# Reading a Nanobody Interface on Ribosomal Protein uL22

The target is the bacterial large ribosomal subunit protein uL22, and the binder is a nanobody, a single antibody domain that makes contact largely through three loops, CDR1 to CDR3.

Target sequence: MPYPSTHRFARIAPRKARLVADMIRGLPVDEAMTALQFSPKRAAWYYKAVLKTAIANAEEADADLSRLFVQESRADEGPTMKRFQPKDRGRAHPIMKRSSHLHIVLDERN

Starting nanobody: QVQLQESGGGLVQAGGSLRLSCAASGSVSSDAVMGWYRQAPGKQREFVAISFEGIAVYAGSVKGRFTISRDNAKNTVYLQMNSLEPEDTAVYYCNVKQEGAEYWGQGTQVTVSA

In silico complex, binder last:
Amino acid sequence: MPYPSTHRFARIAPRKARLVADMIRGLPVDEAMTALQFSPKRAAWYYKAVLKTAIANAEEADADLSRLFVQESRADEGPTMKRFQPKDRGRAHPIMKRSSHLHIVLDERN
Amino acid sequence: QVQLQESGGGLVQAGGSLRLSCAASGSVSSDAVMGWYRQAPGKQREFVAISFEGIAVYAGSVKGRFTISRDNAKNTVYLQMNSLEPEDTAVYYCNVKQEGAEYWGQGTQVTVSA
């Protein structure tokens, strides 16, 4: 039985998030957690939280945690905010603040 | 556009060692996740090891016996398999993940006799 979890509006660009999503896809949950704990990537903090929530949901449903693995891990593009910062002579320069929706689905290995 | 070629499989006695190689052709990013999975007859494919930006992660069943390494100049990932047991018998697949895409090799057979 699949156990999804989502973190919407993470302040990480989707391309950056996908590096971490790729890392954990296909791993058992204990190995995925280990990989996230040692990763220096900013997105690892977000995926650690998403993974913990999915594990908690599976545990509440009495899943066999020893058989759980990351079936799906992805980042979808979220809203992009255009911001302006004062720079030369008060003229604003546009900066783009990207966001992501981070998804994990856990399943039990047969 | 990544093509993977495994080599180094074969028959070995329990307690022996093998070294698998996987050469990637095409455009492989230094950010790519390279790794190994295996599938025994009648079982689902299972995780063995990955290498990602200097981090190595192993399945519990192979920790201490297997070592993954990576040569970025050759776009090649290796799996050194020591202290092999009959339960390690499987087809071993190279896997590369980058930019949300996933690529698999054709696999190399490893058979460990008692």

Residues are numbered sequentially along each chain, not by an antibody scheme. Every structure and every outcome below is computed, not measured, so whether any of these designs really binds is unknown.

## The site

The target offers a greasy strip, L19, M23 and L27, edged by charged residues: D22, R25, E31 and K41. In the starting model, the binder's V33, I50 and F52 cover the strip, while F47 and V57 reach E31 and its neighbors. The binder's E53 forms a salt bridge with K41. In CDR3, the K97 side chain touches D22 and R25 and hydrogen-bonds to R25's backbone, while the backbones of E99 and G100 hydrogen-bond to D22.

This design is the first template. Each variant is compared with the template of its moment and replaces it only if it scores higher.

## E53Y + V57Y

What happens when two CDR2 residues, one charged and one small and greasy, both become tyrosine? E53Y + V57Y is predicted to impair binding, so the template stays. E53 had paired with K41, and V57 had rested on E31 and A35; the variant's model gives no reliable placement for either tyrosine. Tyrosine carries no negative charge to offer K41, which may be part of the cost, but the two edits can't be separated.

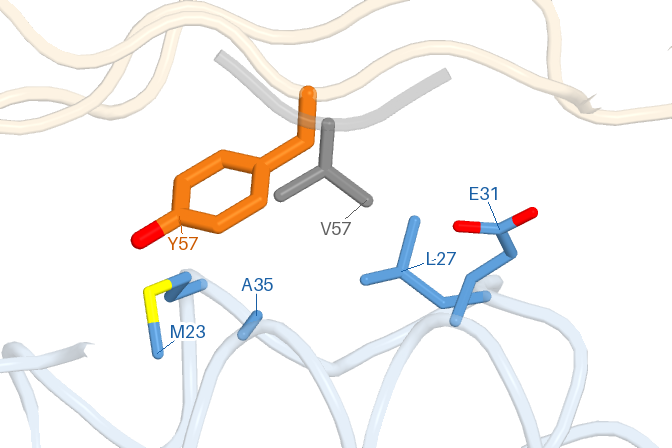
Close-up of V57Y, with the old side chain in gray, the new one in orange and target residues M23, L27, E31 and A35 in blue. These views use one predicted model apiece and draw its polar contacts as dashes; the text follows the consensus of the predictions, so the two can differ.

## I50R + F52L

Can the middle of CDR2 take a positive charge at 50 and a smaller greasy side chain at 52? I50R + F52L scores far below the template, which is kept. I50 had covered L27, and F52 had covered L19 and M23. The new pose is too uncertain to read contacts from. A plausible reason is that arginine brings charge to a greasy patch while leucine gives up the aromatic ring, though the shares are unknown.

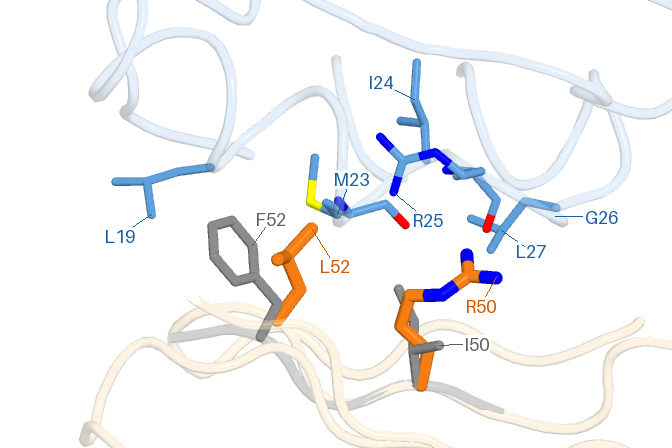
Close-up of I50R and F52L, laid onto the earlier design's pose, with target residues L19, M23, I24, R25, G26 and L27.

## V33T + A56L

Does CDR1 accept a polar side chain of similar size at 33, alongside a larger greasy one at 56? V33T + A56L is predicted to be very damaging, and the template is unchanged. V33 had packed against D22 and M23, whereas A56 had no steady contact with the target. The variant's own pose can't be trusted in detail. Threonine's polarity beside M23 may be the trouble, but A56L came along with it.

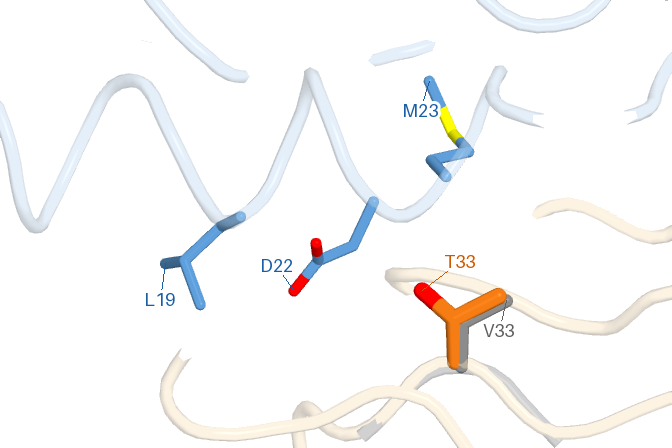
Close-up of V33T, laid onto the earlier design's pose, with target residues L19, D22 and M23.

## D31E + A101L

What does a slightly longer acid at 31 do, together with a bulkier greasy residue at 101? D31E + A101L is expected to help greatly, and both edits enter the template. The contacts don't explain the size of the gain: E31 of the binder rests on L19 just as D31 did, and position 101 has no steady target contact before or after. Neither edit can claim the credit.

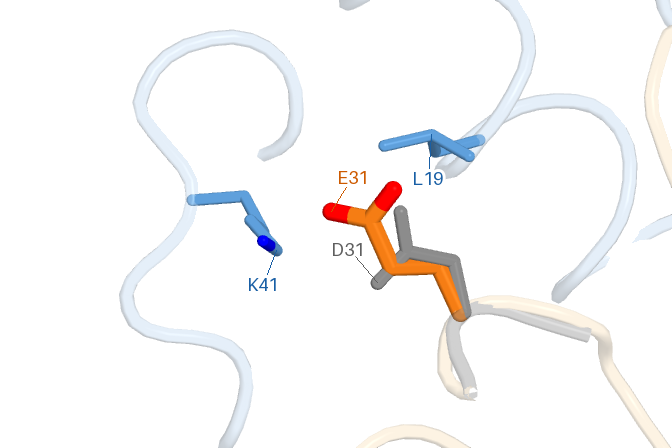
Close-up of D31E, with target residues L19 and K41.

## E102D

If the acid at 102 in CDR3 is shortened by one carbon, does it still serve? E102D is predicted to improve binding and joins the template. E102 had only grazed the target's R25; D102 forms a salt bridge with it, and the binder's Y37 now also packs against G26. The charge is the same in both, so the shorter side chain probably suits the space beside R25 better.

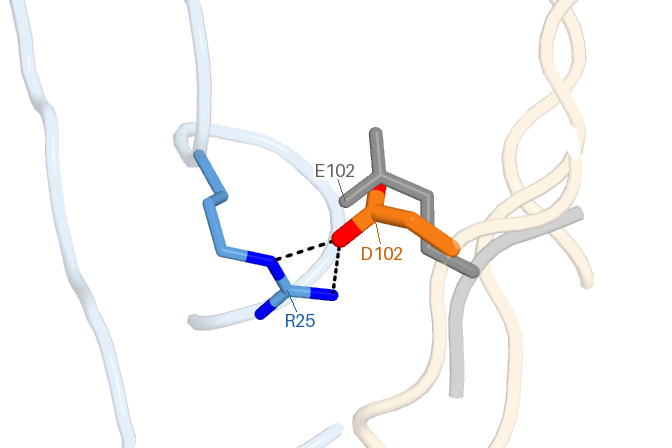
Close-up of E102D, with target residue R25.

## K97R + D102E

Can one positive residue stand in for another at 97 while 102 returns to the longer acid? K97R + D102E scores far below the template, which stands. K97 had touched D22 and R25 and bonded to R25's backbone, and D102 had paired with R25. Neither new side chain is placed with confidence. Restoring E102 undoes an edit that helped; the large drop suggests that the bulkier arginine may hurt too, but it isn't tested alone here.

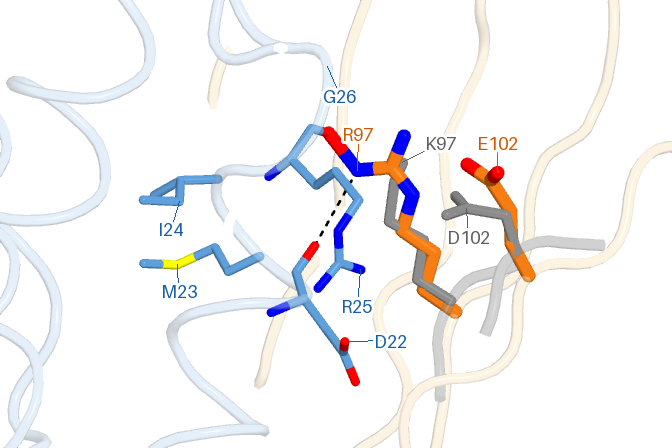
Close-up of K97R and D102E, with target residues D22, M23, I24, R25 and G26.

## E53S

How much rests on the charge at 53, tested by itself? E53S is predicted to impair binding, and the template remains. The salt bridge with K41 shrinks to a faint touch from S53, and V57 loses its contact with A35. Serine is short and uncharged, so the lost charge pairing is the likely reason.

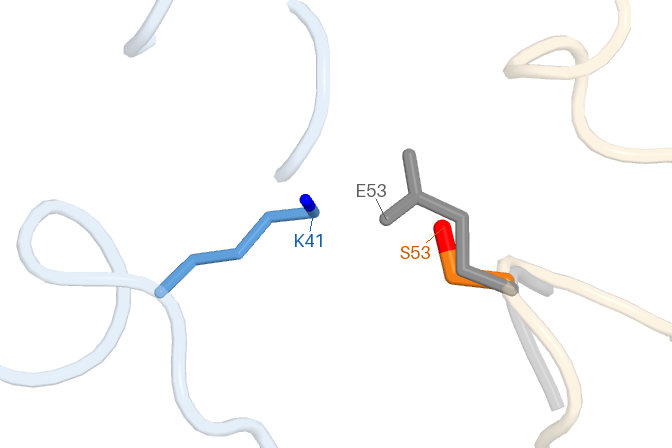
Close-up of E53S, with target residue K41.

## G100L + D102H

Will CDR3 tolerate a large side chain in place of glycine at 100, with histidine at 102? G100L + D102H is predicted to be severely damaging, so the template holds. G100 had bonded to D22 through its backbone, and D102 had paired with R25. The modelled pose is unreliable. Histidine lacks aspartate's negative charge, and leucine adds bulk where there was none; either could contribute.

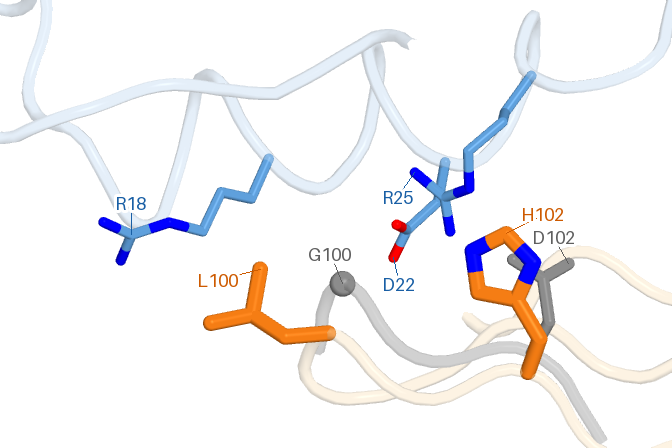
Close-up of G100L and D102H, laid onto the earlier design's pose, with target residues R18, D22 and R25.

## E53L + D102E

Could a greasy side chain replace the acid at 53 while 102 again takes the longer acid? E53L + D102E falls far below the template, which is retained. L53 still lies against K41, but without a salt bridge, and E102 has no steady contact where D102 had paired with R25. Contacts from Y37 to G26, Q44 to R109 and F52 to K41 vanish as well. Two lost charge pairs probably account for much of this.

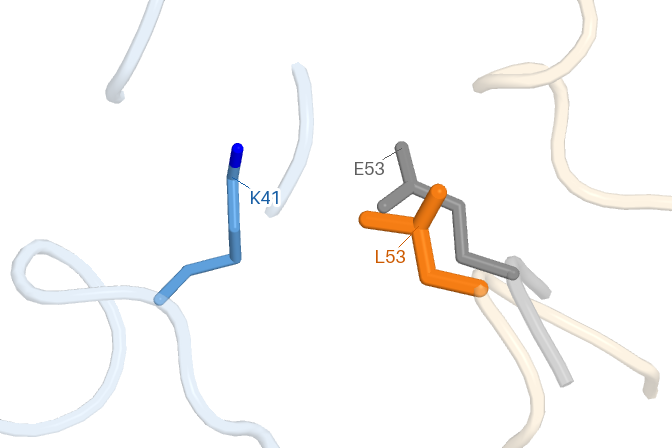
Close-up of E53L, with target residue K41.

## I50N + Y58R

What if 50 becomes polar and 58 becomes positive, near the target's acidic E31? I50N + Y58R is expected to hurt badly, and the template does not change. I50 had been covering M23 and L27, while Y58 only brushed E31. No dependable pose emerges for the variant. Asparagine's polarity is a poor match for two greasy neighbors, which may explain part of the loss; the role of Y58R stays open.

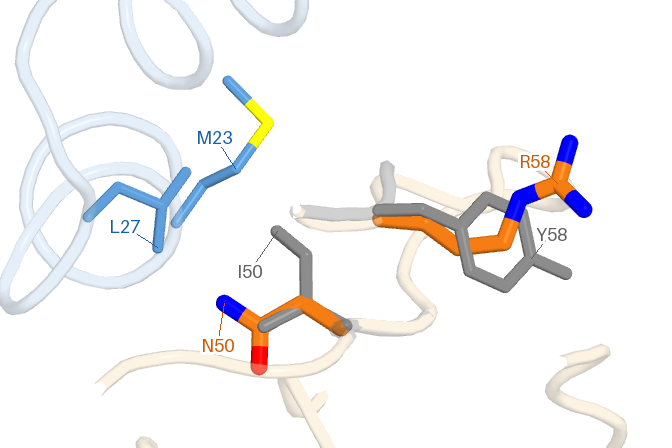
Close-up of I50N and Y58R, laid onto the earlier design's pose, with target residues M23 and L27.

## V33K

Would a lysine at 33 profit from the nearby acid D22? V33K is predicted to be highly damaging, leaving the template as it was. V33 packs on both D22 and M23, and the model finds no trustworthy position for K33. Despite the opposite charge close by, a long, charged side chain seems ill suited to a place filled by a compact, greasy one.

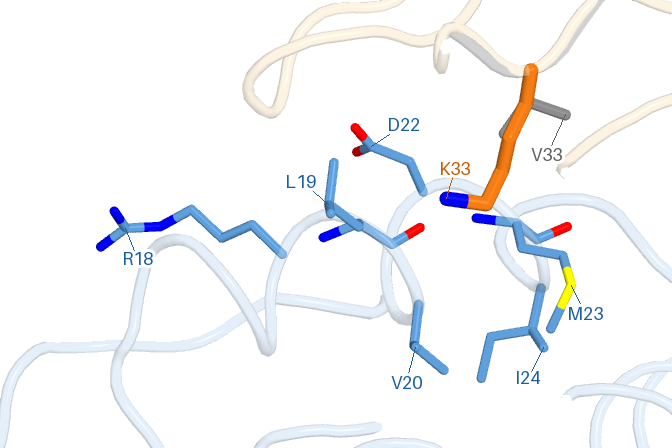
Close-up of V33K, laid onto the earlier design's pose, with target residues R18, L19, V20, D22, M23 and I24.

## S30D + A56L

What can two edits do at positions that have no steady contact with the target? S30D + A56L scores above the template and becomes part of it. Neither D30 nor L56 gains a steady contact, so the contacts don't account for the improvement, and it can't be divided between the two. A56L appeared earlier beside V33T in a variant that fell far; here it is at least compatible with a gain.

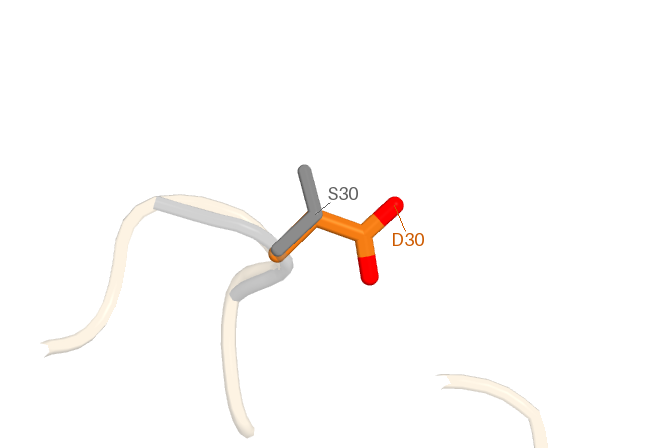
Close-up of S30D, with no target residue close enough to be drawn.

## K97D

Does position 97 need its positive charge? K97D, tested alone, is predicted to be severely damaging, and the template is kept. K97 had touched D22 and R25 and bonded to R25's backbone; D97 has no confident placement. Reversing the charge puts an acid near the target's own D22, and repulsion between them is a likely cause.

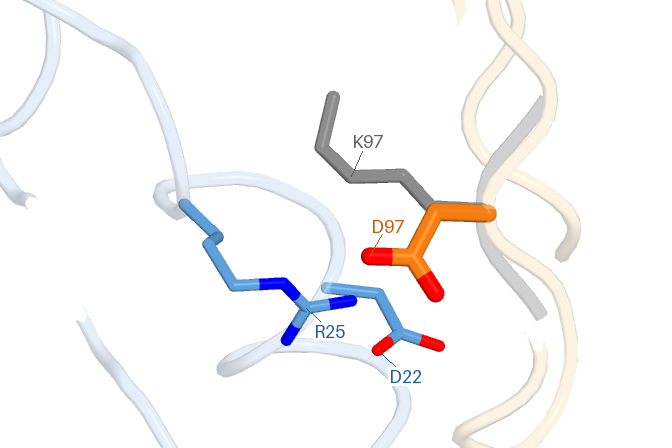
Close-up of K97D, laid onto the earlier design's pose, with target residues D22 and R25.

## V33M

If 33 stays greasy but grows longer, is that enough? V33M scores far below the template, so nothing is carried forward. M33 keeps M23 but loses D22. Elsewhere, E53 gains packing on K41 while E46 loses R109. Since methionine is still nonpolar, its extra length is the likelier problem.

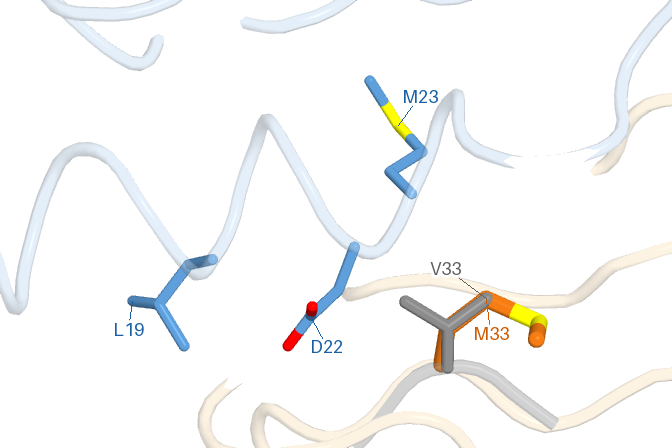
Close-up of V33M, with target residues L19, D22 and M23.

## V57G + K97R

Can CDR2 do without a side chain at 57 while 97 becomes arginine? V57G + K97R is predicted to impair binding severely, and the template persists. V57 had packed on E31 and A35, and K97 had held D22 and R25. Neither replacement is confidently placed. Glycine has no side chain to fill V57's role, a probable cost, but arginine's share remains unresolved.

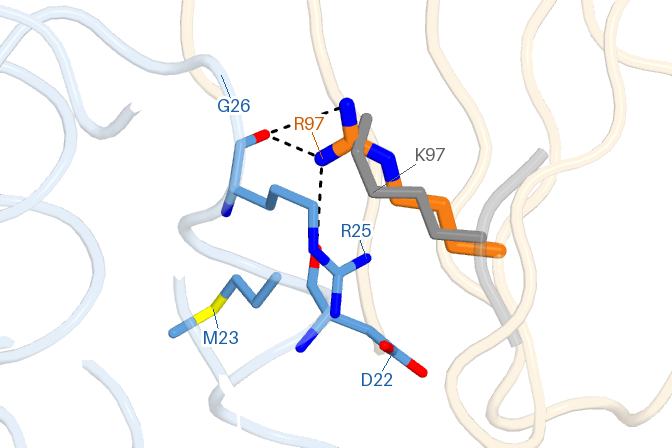
Close-up of K97R, with target residues D22, M23, R25 and G26.

## F52Y + E99N

Is a tyrosine as good as phenylalanine at 52, with asparagine at 99? F52Y + E99N scores below the template, which stays in place. F52 had covered L19, M23 and K41; Y52 keeps only M23. N99 retains the backbone hydrogen bond to D22. The lost packing at 52 is the visible difference, perhaps because tyrosine's hydroxyl is less at home there, though E99N may also matter.

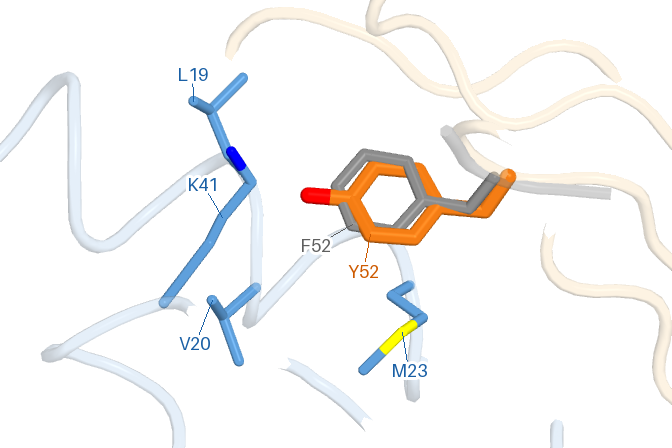
Close-up of F52Y, with target residues L19, V20, M23 and K41.

## F52E + K97N

What if 52 turns acidic and 97 turns neutral? F52E + K97N is expected to be strongly damaging, and the template survives unchanged. F52 had packed on L19, M23 and K41, and K97 on D22 and R25; the variant has no reliable pose. Glutamate could attract K41 but is poorly suited to L19 and M23, while asparagine lacks lysine's charge. Their effects can't be separated.

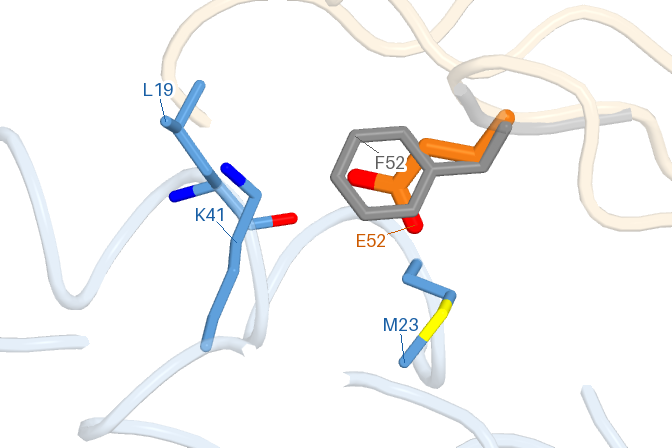
Close-up of F52E, laid onto the earlier design's pose, with target residues L19, M23 and K41.

## The best design

The best design is the last template, carrying S30D, D31E, A56L, A101L and E102D. It is predicted to bind far better than the starting nanobody.

Final nanobody: QVQLQESGGGLVQAGGSLRLSCAASGSVSDEAVMGWYRQAPGKQREFVAISFEGILVYAGSVKGRFTISRDNAKNTVYLQMNSLEPEDTAVYYCNVKQEGLDYWGQGTQVTVSA

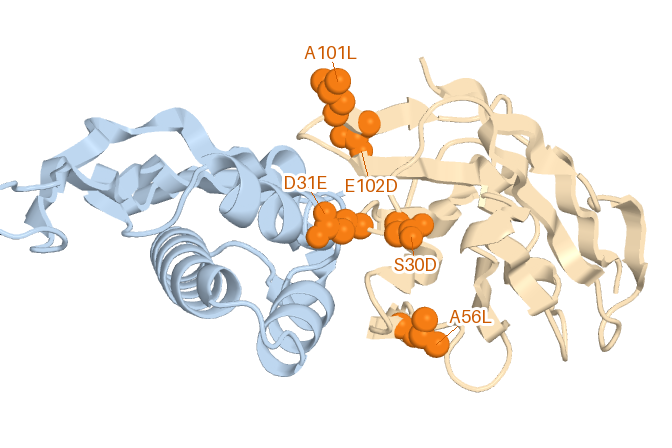
The whole final complex, with the target in pale blue, the binder in pale orange and the side chains that differ from the start as orange spheres.

## What this target wants from a binder

The predictions favor a compact, greasy core framed by well-placed charges. At 33, valine is preferred: lysine and methionine each fail alone, and threonine fails in a pair. At 50 and 52, isoleucine and phenylalanine suit L19, M23 and L27; polar, charged or smaller replacements all score lower, though always in pairs. Valine at 57 also looks worth keeping, with the same caveat.

Charge matters around this core. An acid at 53 is favored to meet K41, since serine alone weakens the predicted binding. Lysine at 97 suits D22 and R25's backbone; aspartate is clearly disfavored, while arginine is doubtful because it was only tried in company. At 102, aspartate is favored over the longer glutamate for pairing with R25. Glycine at 100 is best left alone, though leucine there was never tested by itself.

Finally, residues without steady contacts can still matter. D31E with A101L, and S30D with A56L, are predicted to be advantageous as pairs, for reasons the contacts don't show. The predictions advise against putting polar groups or extra length into the greasy core, and against giving up the charges that face K41, D22 and R25.